Nanobody Substitutions at a Strand-and-Loop Surface of a Heparinase II/III-like C-terminal Domain

The surface covered by the binder is a patch of β-strands and their connecting loops. It combines nonpolar side chains with acidic and basic ones, and its exposed backbone can also form hydrogen bonds. It belongs to the heparinase II/III-like C-terminal domain-containing protein of Litorivicinus lipolyticus; the sequence shown may be one domain of that protein. The binder is a nanobody. Every structure and every binding outcome here is computed; none is measured.

Target sequence: MNGLSRLLCRYRRLTGKVTHHRRWLAEPTSLIISDELEGRYSNAVAYWHFHPDIQLVPVNDTSFEVTLPQGQVVRLNITGAVVEVRDSTWHPGFGQSVSNTKLALKLSGYTLETHIEWSSG

Starting binder sequence: QVQLQESGGGLVQAGGSLRLSCTVSGRTFSYFSLGWFRQAAGKGREFVAAMRWSDGSTYHTDSVKGRFTISKDSAKNTMYLQMNSLKPEDTAVYYCAHRWVGNLNALESRYTNWGQGTQVTVSS

Computed backbone of the complex, before any changes:
């Protein structure tokens, strides 16, 4: 099942002299991505780019429901960042540009946790 | 669910003023933008102005720039459109629209929630 790969197209931008460590914990119906920064930075933003056919609905300031093209619902919960929803563009083929959405996760400190969950359903 | 309620429309003579209100309820996310659109009889909906809620940043279409001012009252969850120096060409149904994205956008297809509209009629 490749549904989750459409959620992880592009993840982060970092500025400054910093070391980045990422850990993944995969469970049957969840994925936890833990990011840890070491060193000095002035700005750290992680980005989630969503395929144009994905629907994104905020549940609250740090939680989102993501509906995949085939109808499966995935929940995202973000800890450690201020989250913004932004306009973006997607280039699916030669000479094509379509509108899509991205999340900008502006890190508040040195750790970011992204909890992704779905039903087996 | 986000719900939008417009008010303040009416009949006014050319050169007059009106203030429209848009009250927002059911918000679950703090970062969003609101827009004003209008639709004259027999025409499509056109962009008038937009505001990013978090910092009050605004953008107006050229034809209303200097005459219309968009503002808000955060305590009342209300956006306003102050319309001065009204012209017969401003006659339309005015709609408030909402999107979860903080980027300001003039395209009506980028807005997901819409009010019922309020009629503004400017007589000569």

Residues are numbered sequentially along each chain. In the starting model, two binder loops do most of the work. In CDR1, Phe29 lies against target Pro58, Asp61, Phe64 and Val85, Ser30 hydrogen-bonds to target Asp61, and Tyr31 rests on target Glu84. In CDR3, Arg99 and Arg110 form salt bridges with target Asp87, Trp100 covers target Pro58, Val101 touches target Val85 and Arg86, and Asn103 reaches the backbone of target Asp87. Each step below makes one substitution in the running best, which at first is this starting design.

1. The first step places arginine in place of Ser30, in CDR1. The variant's predicted binding to the target underperforms the running best, so serine stays. Ser30 hydrogen-bonds to target Asp61 through both its backbone and its side chain. For the arginine variant the model gives no dependable placement, so its new contacts cannot be read. Opposite charges should attract here, so charge does not explain the loss; the much larger side chain may simply fit poorly.

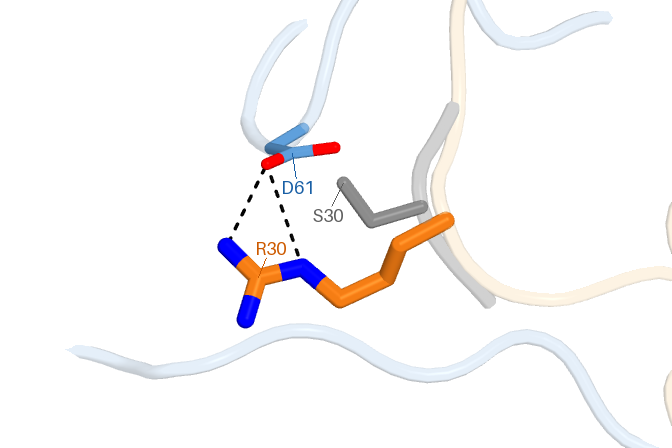
Close-up of arginine in place of Ser30, with the old side chain in gray, the new one in orange and target Asp61 in blue. Throughout, dashed lines are the polar contacts of just the one model drawn; some don't hold up in repeat predictions, and the text doesn't count them.

2. Next comes lysine in place of Arg99, in CDR3. It is predicted to hurt binding to the target, and by a large margin; arginine is kept. Arg99 forms a salt bridge with target Asp87. Lysine carries the same positive charge, yet the variant's pose is too uncertain to show whether the bridge survives. A plausible inference is that charge alone is not enough, and that arginine's broader, flatter charged group matters at this spot.

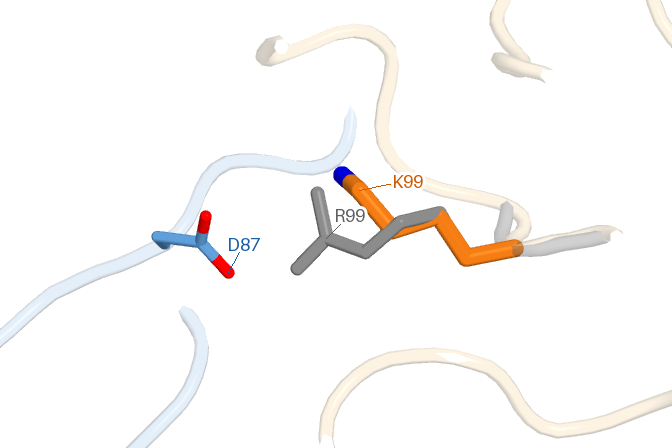
Close-up of lysine in place of Arg99, laid onto the earlier design's pose, with target Asp87.

3. This step puts glutamate in place of Phe29, in CDR1. Seemingly, the variant's predicted affinity for the target is lower than that of the running best, and phenylalanine remains. Phe29 sits among target Pro58, Phe64 and Val85, with target Asp61 alongside. No reliable pose emerges for glutamate. The likely problem is a negative charge replacing an aromatic ring in a largely nonpolar setting, close to an aspartate that would repel it.

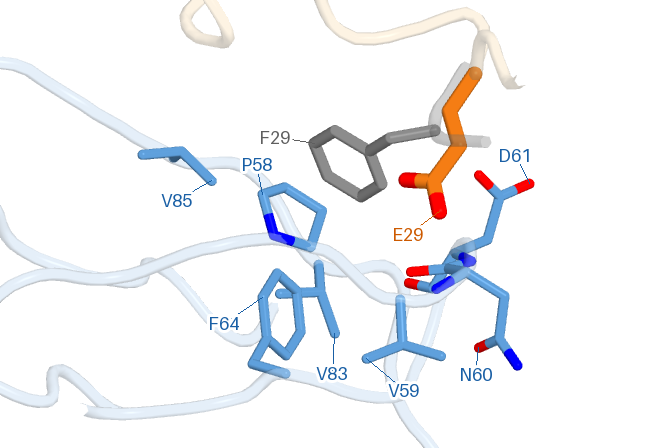
Close-up of glutamate in place of Phe29, laid onto the earlier design's pose, with target Pro58, Val59, Asn60, Asp61, Phe64, Val83 and Val85.

4. Here valine stands in place of Trp100, in CDR3. The interface with the target is predicted to be less stable, and the substitution is dropped. Trp100 spreads its wide aromatic side chain over target Pro58. Valine is also nonpolar but far smaller, so it probably covers less of the proline. That remains an inference from size, since the modelled position of the variant is not trustworthy enough to show what valine touches.

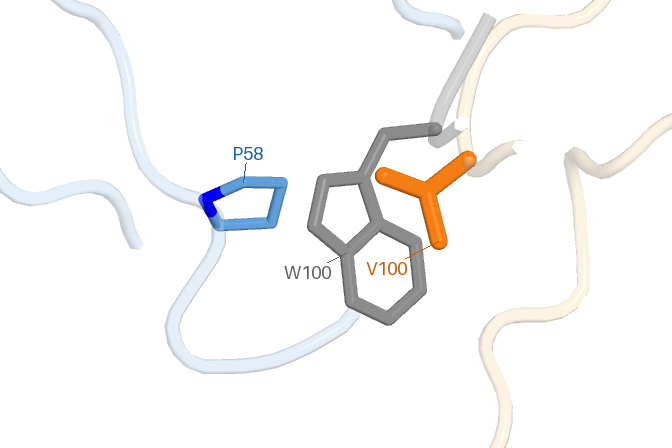
Close-up of valine in place of Trp100, with target Pro58.

5. The next substitution is isoleucine in place of Thr28, at the edge of CDR1. With it, the binder is expected to bind far less tightly, so threonine stays. Thr28 makes only loose contact with target Pro58, Val59, Asn60 and Asp61, which does not account for so large a drop. Nor does the model offer a firm pose for the variant. Isoleucine's extra nonpolar bulk may be unwelcome here, but this is tentative.

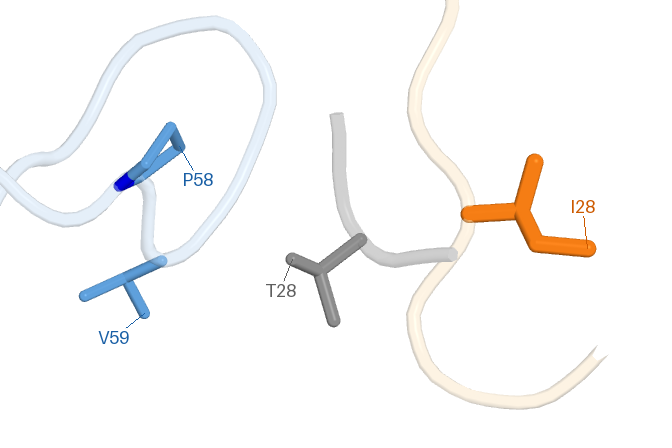
Close-up of isoleucine in place of Thr28, laid onto the earlier design's pose, with target Pro58 and Val59.

6. Alanine in place of Gly102, in CDR3, is the next substitution. In terms of binding the target, it presumably makes the binder superior to the running best, and it is carried forward. Gly102 has only a light touch on target Val85; with alanine, the two backbones share a hydrogen bond. Elsewhere, Thr28 now hydrogen-bonds to the backbone of target Val59, and Asn103 lies against target Arg86. Alanine is less flexible than glycine, which may help this stretch hold its position.

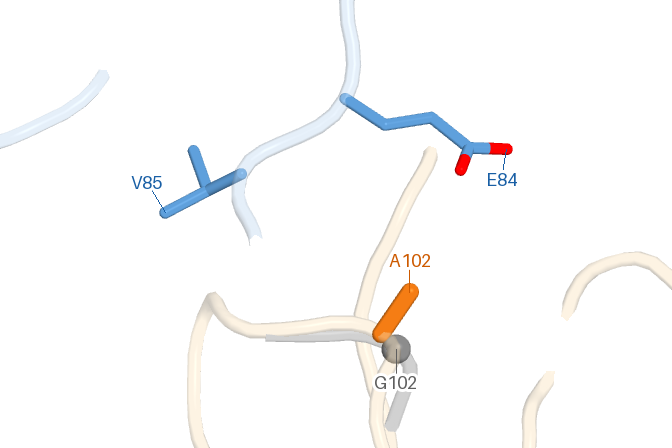
Close-up of alanine in place of Gly102, with target Glu84 and Val85.

7. Serine in place of Thr28 returns to the edge of CDR1. The variant's predicted binding to the target parallels the running best, which is left unchanged. Threonine's side chain hydrogen-bonds to the backbone of target Val59, and serine's does the same. The two residues share a hydroxyl and differ by one methyl group, so the likely reading is that this methyl adds little.

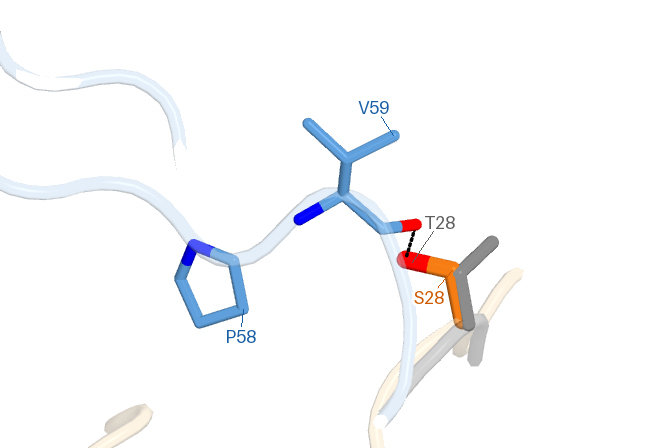
Close-up of serine in place of Thr28, with target Pro58 and Val59.

8. Consider tyrosine in place of Ser30, in CDR1. It is predicted to hurt binding to the target badly, and serine is retained. Ser30 still makes its backbone and side-chain hydrogen bonds to target Asp61. Tyrosine also has a hydroxyl, but on a large aromatic ring, and the model finds no settled arrangement for it. Size is again the simplest suspect, as with arginine at this position, though no contact confirms it.

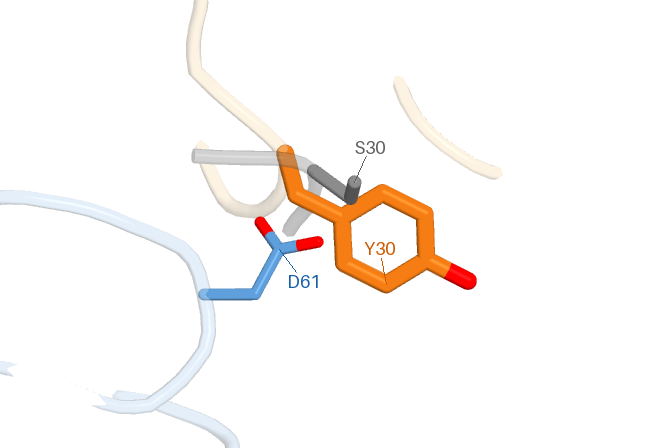
Close-up of tyrosine in place of Ser30, with target Asp61.

9. This step sets tyrosine in place of Phe29, in CDR1. Seemingly, the variant's predicted affinity for the target is much higher than that of the running best, and tyrosine is carried forward. The ring keeps phenylalanine's contacts with target Pro58, Asp61, Phe64 and Val85 and adds target Asn60. Its side chain also hydrogen-bonds to the backbone of target Val83 and Val85. The gain probably comes from adding a polar group without giving up the aromatic ring.

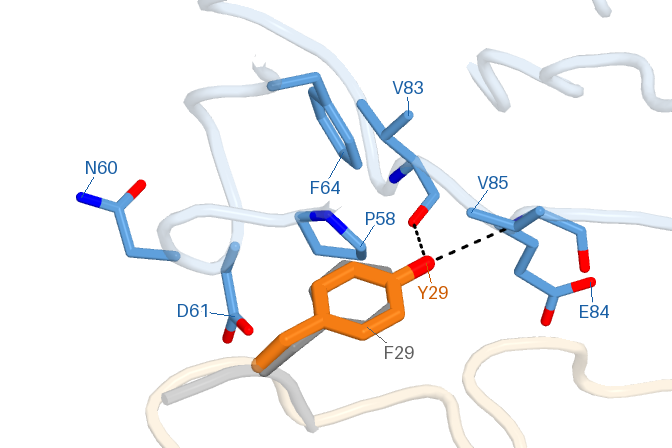
Close-up of tyrosine in place of Phe29, with target Pro58, Asn60, Asp61, Phe64, Val83, Glu84 and Val85.

10. Glycine in place of Thr28 strips the side chain from that CDR1 position. The interface with the target is predicted to be about as stable as before, and the running best keeps its threonine. Thr28 hydrogen-bonds to the backbone of target Val59 and rests on target Asn60. Glycine loses both, leaving only loose proximity to target Val59, Asn60 and Asp61. Those threonine contacts therefore seem to contribute little overall.

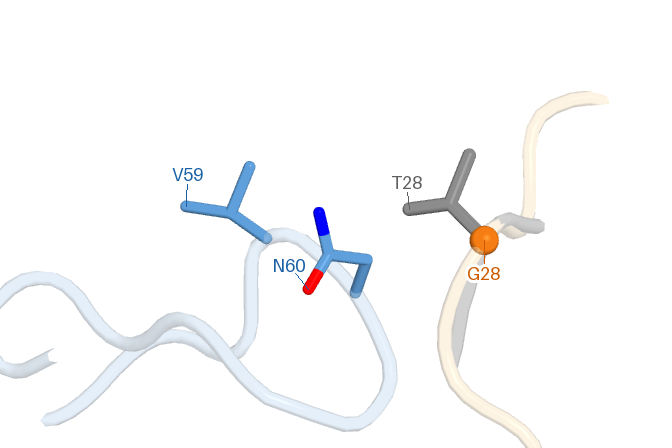
Close-up of glycine in place of Thr28, with target Val59 and Asn60.

11. Now tyrosine takes the place of Asn103, in CDR3. With it, the binder is expected to bind less tightly, and asparagine stays. Asn103 hydrogen-bonds to the backbone of target Asp87 and lies against target Arg86 and Asp87. Tyrosine instead hydrogen-bonds to and packs against target Arg86, giving up Asp87. Nearby, Val101 loses its contact with target Asp87, and Ala102 loses its backbone hydrogen bond with target Val85. The larger ring may disturb this part of the loop.

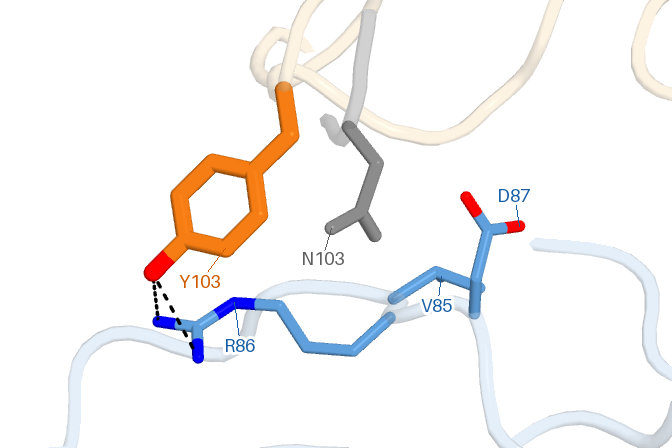
Close-up of tyrosine in place of Asn103, with target Val85, Arg86 and Asp87.

12. Threonine in place of Val101, in CDR3, comes next. In terms of binding the target, it presumably leaves the binder on par with the running best, which keeps valine. Both residues touch target Val85, Arg86 and Asp87. They are close in size, and exchanging a methyl for a hydroxyl brings no new hydrogen bond to the target in the model, which is consistent with the unchanged outcome.

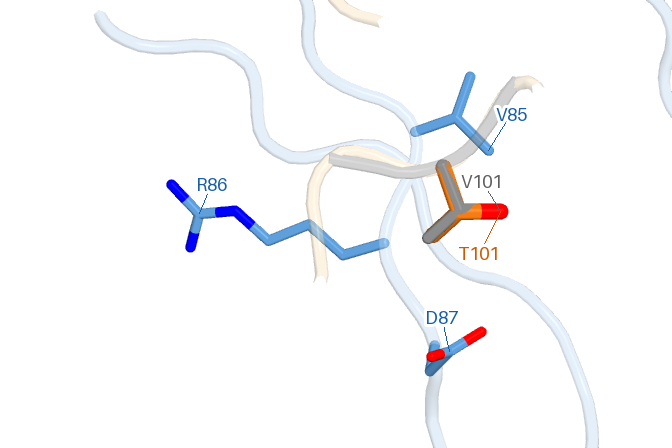
Close-up of threonine in place of Val101, with target Val85, Arg86 and Asp87.

13. The next substitution is phenylalanine in place of Asn105, in CDR3. The variant's predicted binding to the target underperforms the running best, and asparagine is kept. Asn105 only brushes target Asp87, while phenylalanine finds no lasting contact with the target at all. Asn103 also loses its packing on target Arg86. A large nonpolar ring probably has little to gain beside a charged aspartate.

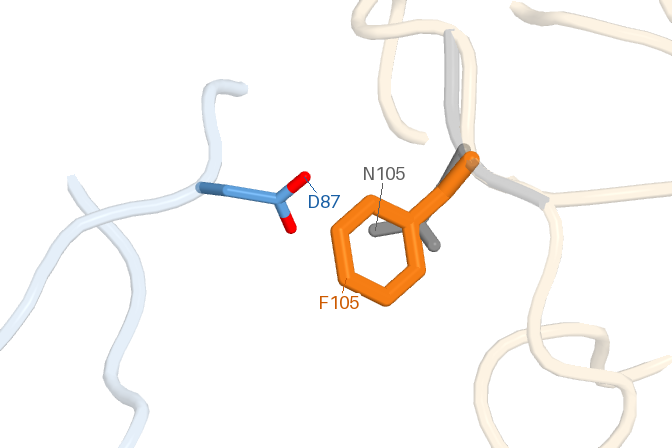
Close-up of phenylalanine in place of Asn105, with target Asp87.

14. Arginine in place of Ser30 is tried again, now alongside Tyr29 and Ala102. It is again predicted to hurt binding to the target, and serine stays. This time the contacts are visible: arginine keeps the backbone hydrogen bond to target Asp61, packs on it and forms a salt bridge with it, while serine's side-chain hydrogen bond is gone. The added salt bridge does not explain the loss; the cost of fitting a bulky side chain may outweigh it.

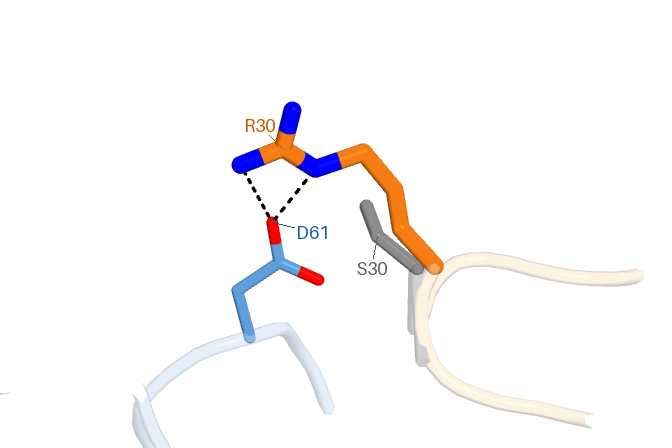
Close-up of arginine in place of Ser30 in the later design, with target Asp61.

15. Alanine in place of Val101 trims the CDR3 side chain. Seemingly, the variant's predicted affinity for the target is higher than that of the running best, so alanine is carried forward. It still touches target Val85 and Arg86 but no longer target Asp87. Meanwhile Arg52, in CDR2, gains a salt bridge with target Glu84, although it also comes near the like charges of target Arg86 and Lys106. The smaller side chain may let the binder settle so that Arg52 reaches the glutamate.

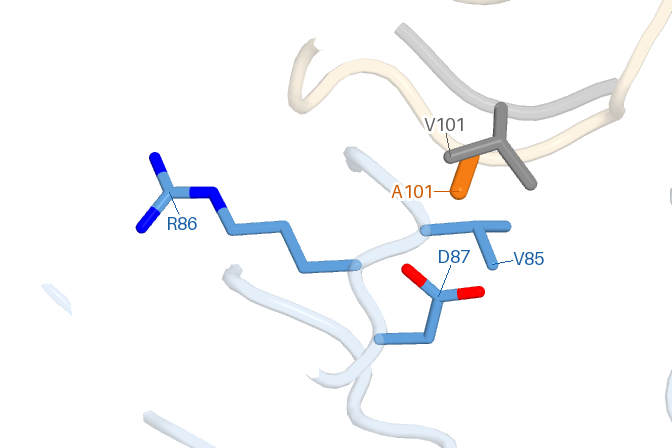
Close-up of alanine in place of Val101, with target Val85, Arg86 and Asp87.

The best design overall is therefore the last running best, with Tyr29, Ala101 and Ala102. It is predicted to bind far better than the starting design, and its modelled interface is confident.

Final binder sequence: QVQLQESGGGLVQAGGSLRLSCTVSGRTYSYFSLGWFRQAAGKGREFVAAMRWSDGSTYHTDSVKGRFTISKDSAKNTMYLQMNSLKPEDTAVYYCAHRWAANLNALESRYTNWGQGTQVTVSS

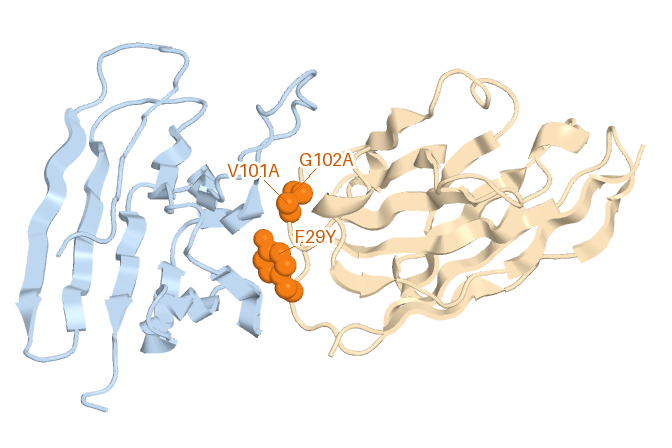
The whole final complex, with the target in pale blue, the binder in pale orange and the side chains that differ from the start as orange spheres.

What this target wants from a binder, as far as the predictions show, is a close fit in CDR1 and CDR3 with polar groups in a few exact places. At position 29 they favor an aromatic ring that also carries a hydroxyl: tyrosine packs among target Pro58, Phe64 and Val85 and bonds to the strand backbone, whereas glutamate is disfavored. Position 30 favors small serine beside target Asp61; arginine and tyrosine both do worse, even when arginine forms a salt bridge. Position 28 tolerates threonine, serine or glycine, but not isoleucine.

In CDR3, the predictions favor arginine at position 99 facing target Asp87, and lysine is a poor substitute. Arg110 shares that aspartate, but no substitution tests it. A broad aromatic residue suits position 100 over target Pro58, and valine falls short. Small residues do well at 101 and 102, where alanine is preferred to the original valine and glycine. Asparagine is favored at 103 and 105 over the large aromatic residues tried there. Arg52 appears useful opposite target Glu84, but its contact arrives together with the change at 101, so its own share is unknown.

The main things to avoid are bulk at positions 28 and 30, negative charge at 29, and the assumption that an added salt bridge must improve binding.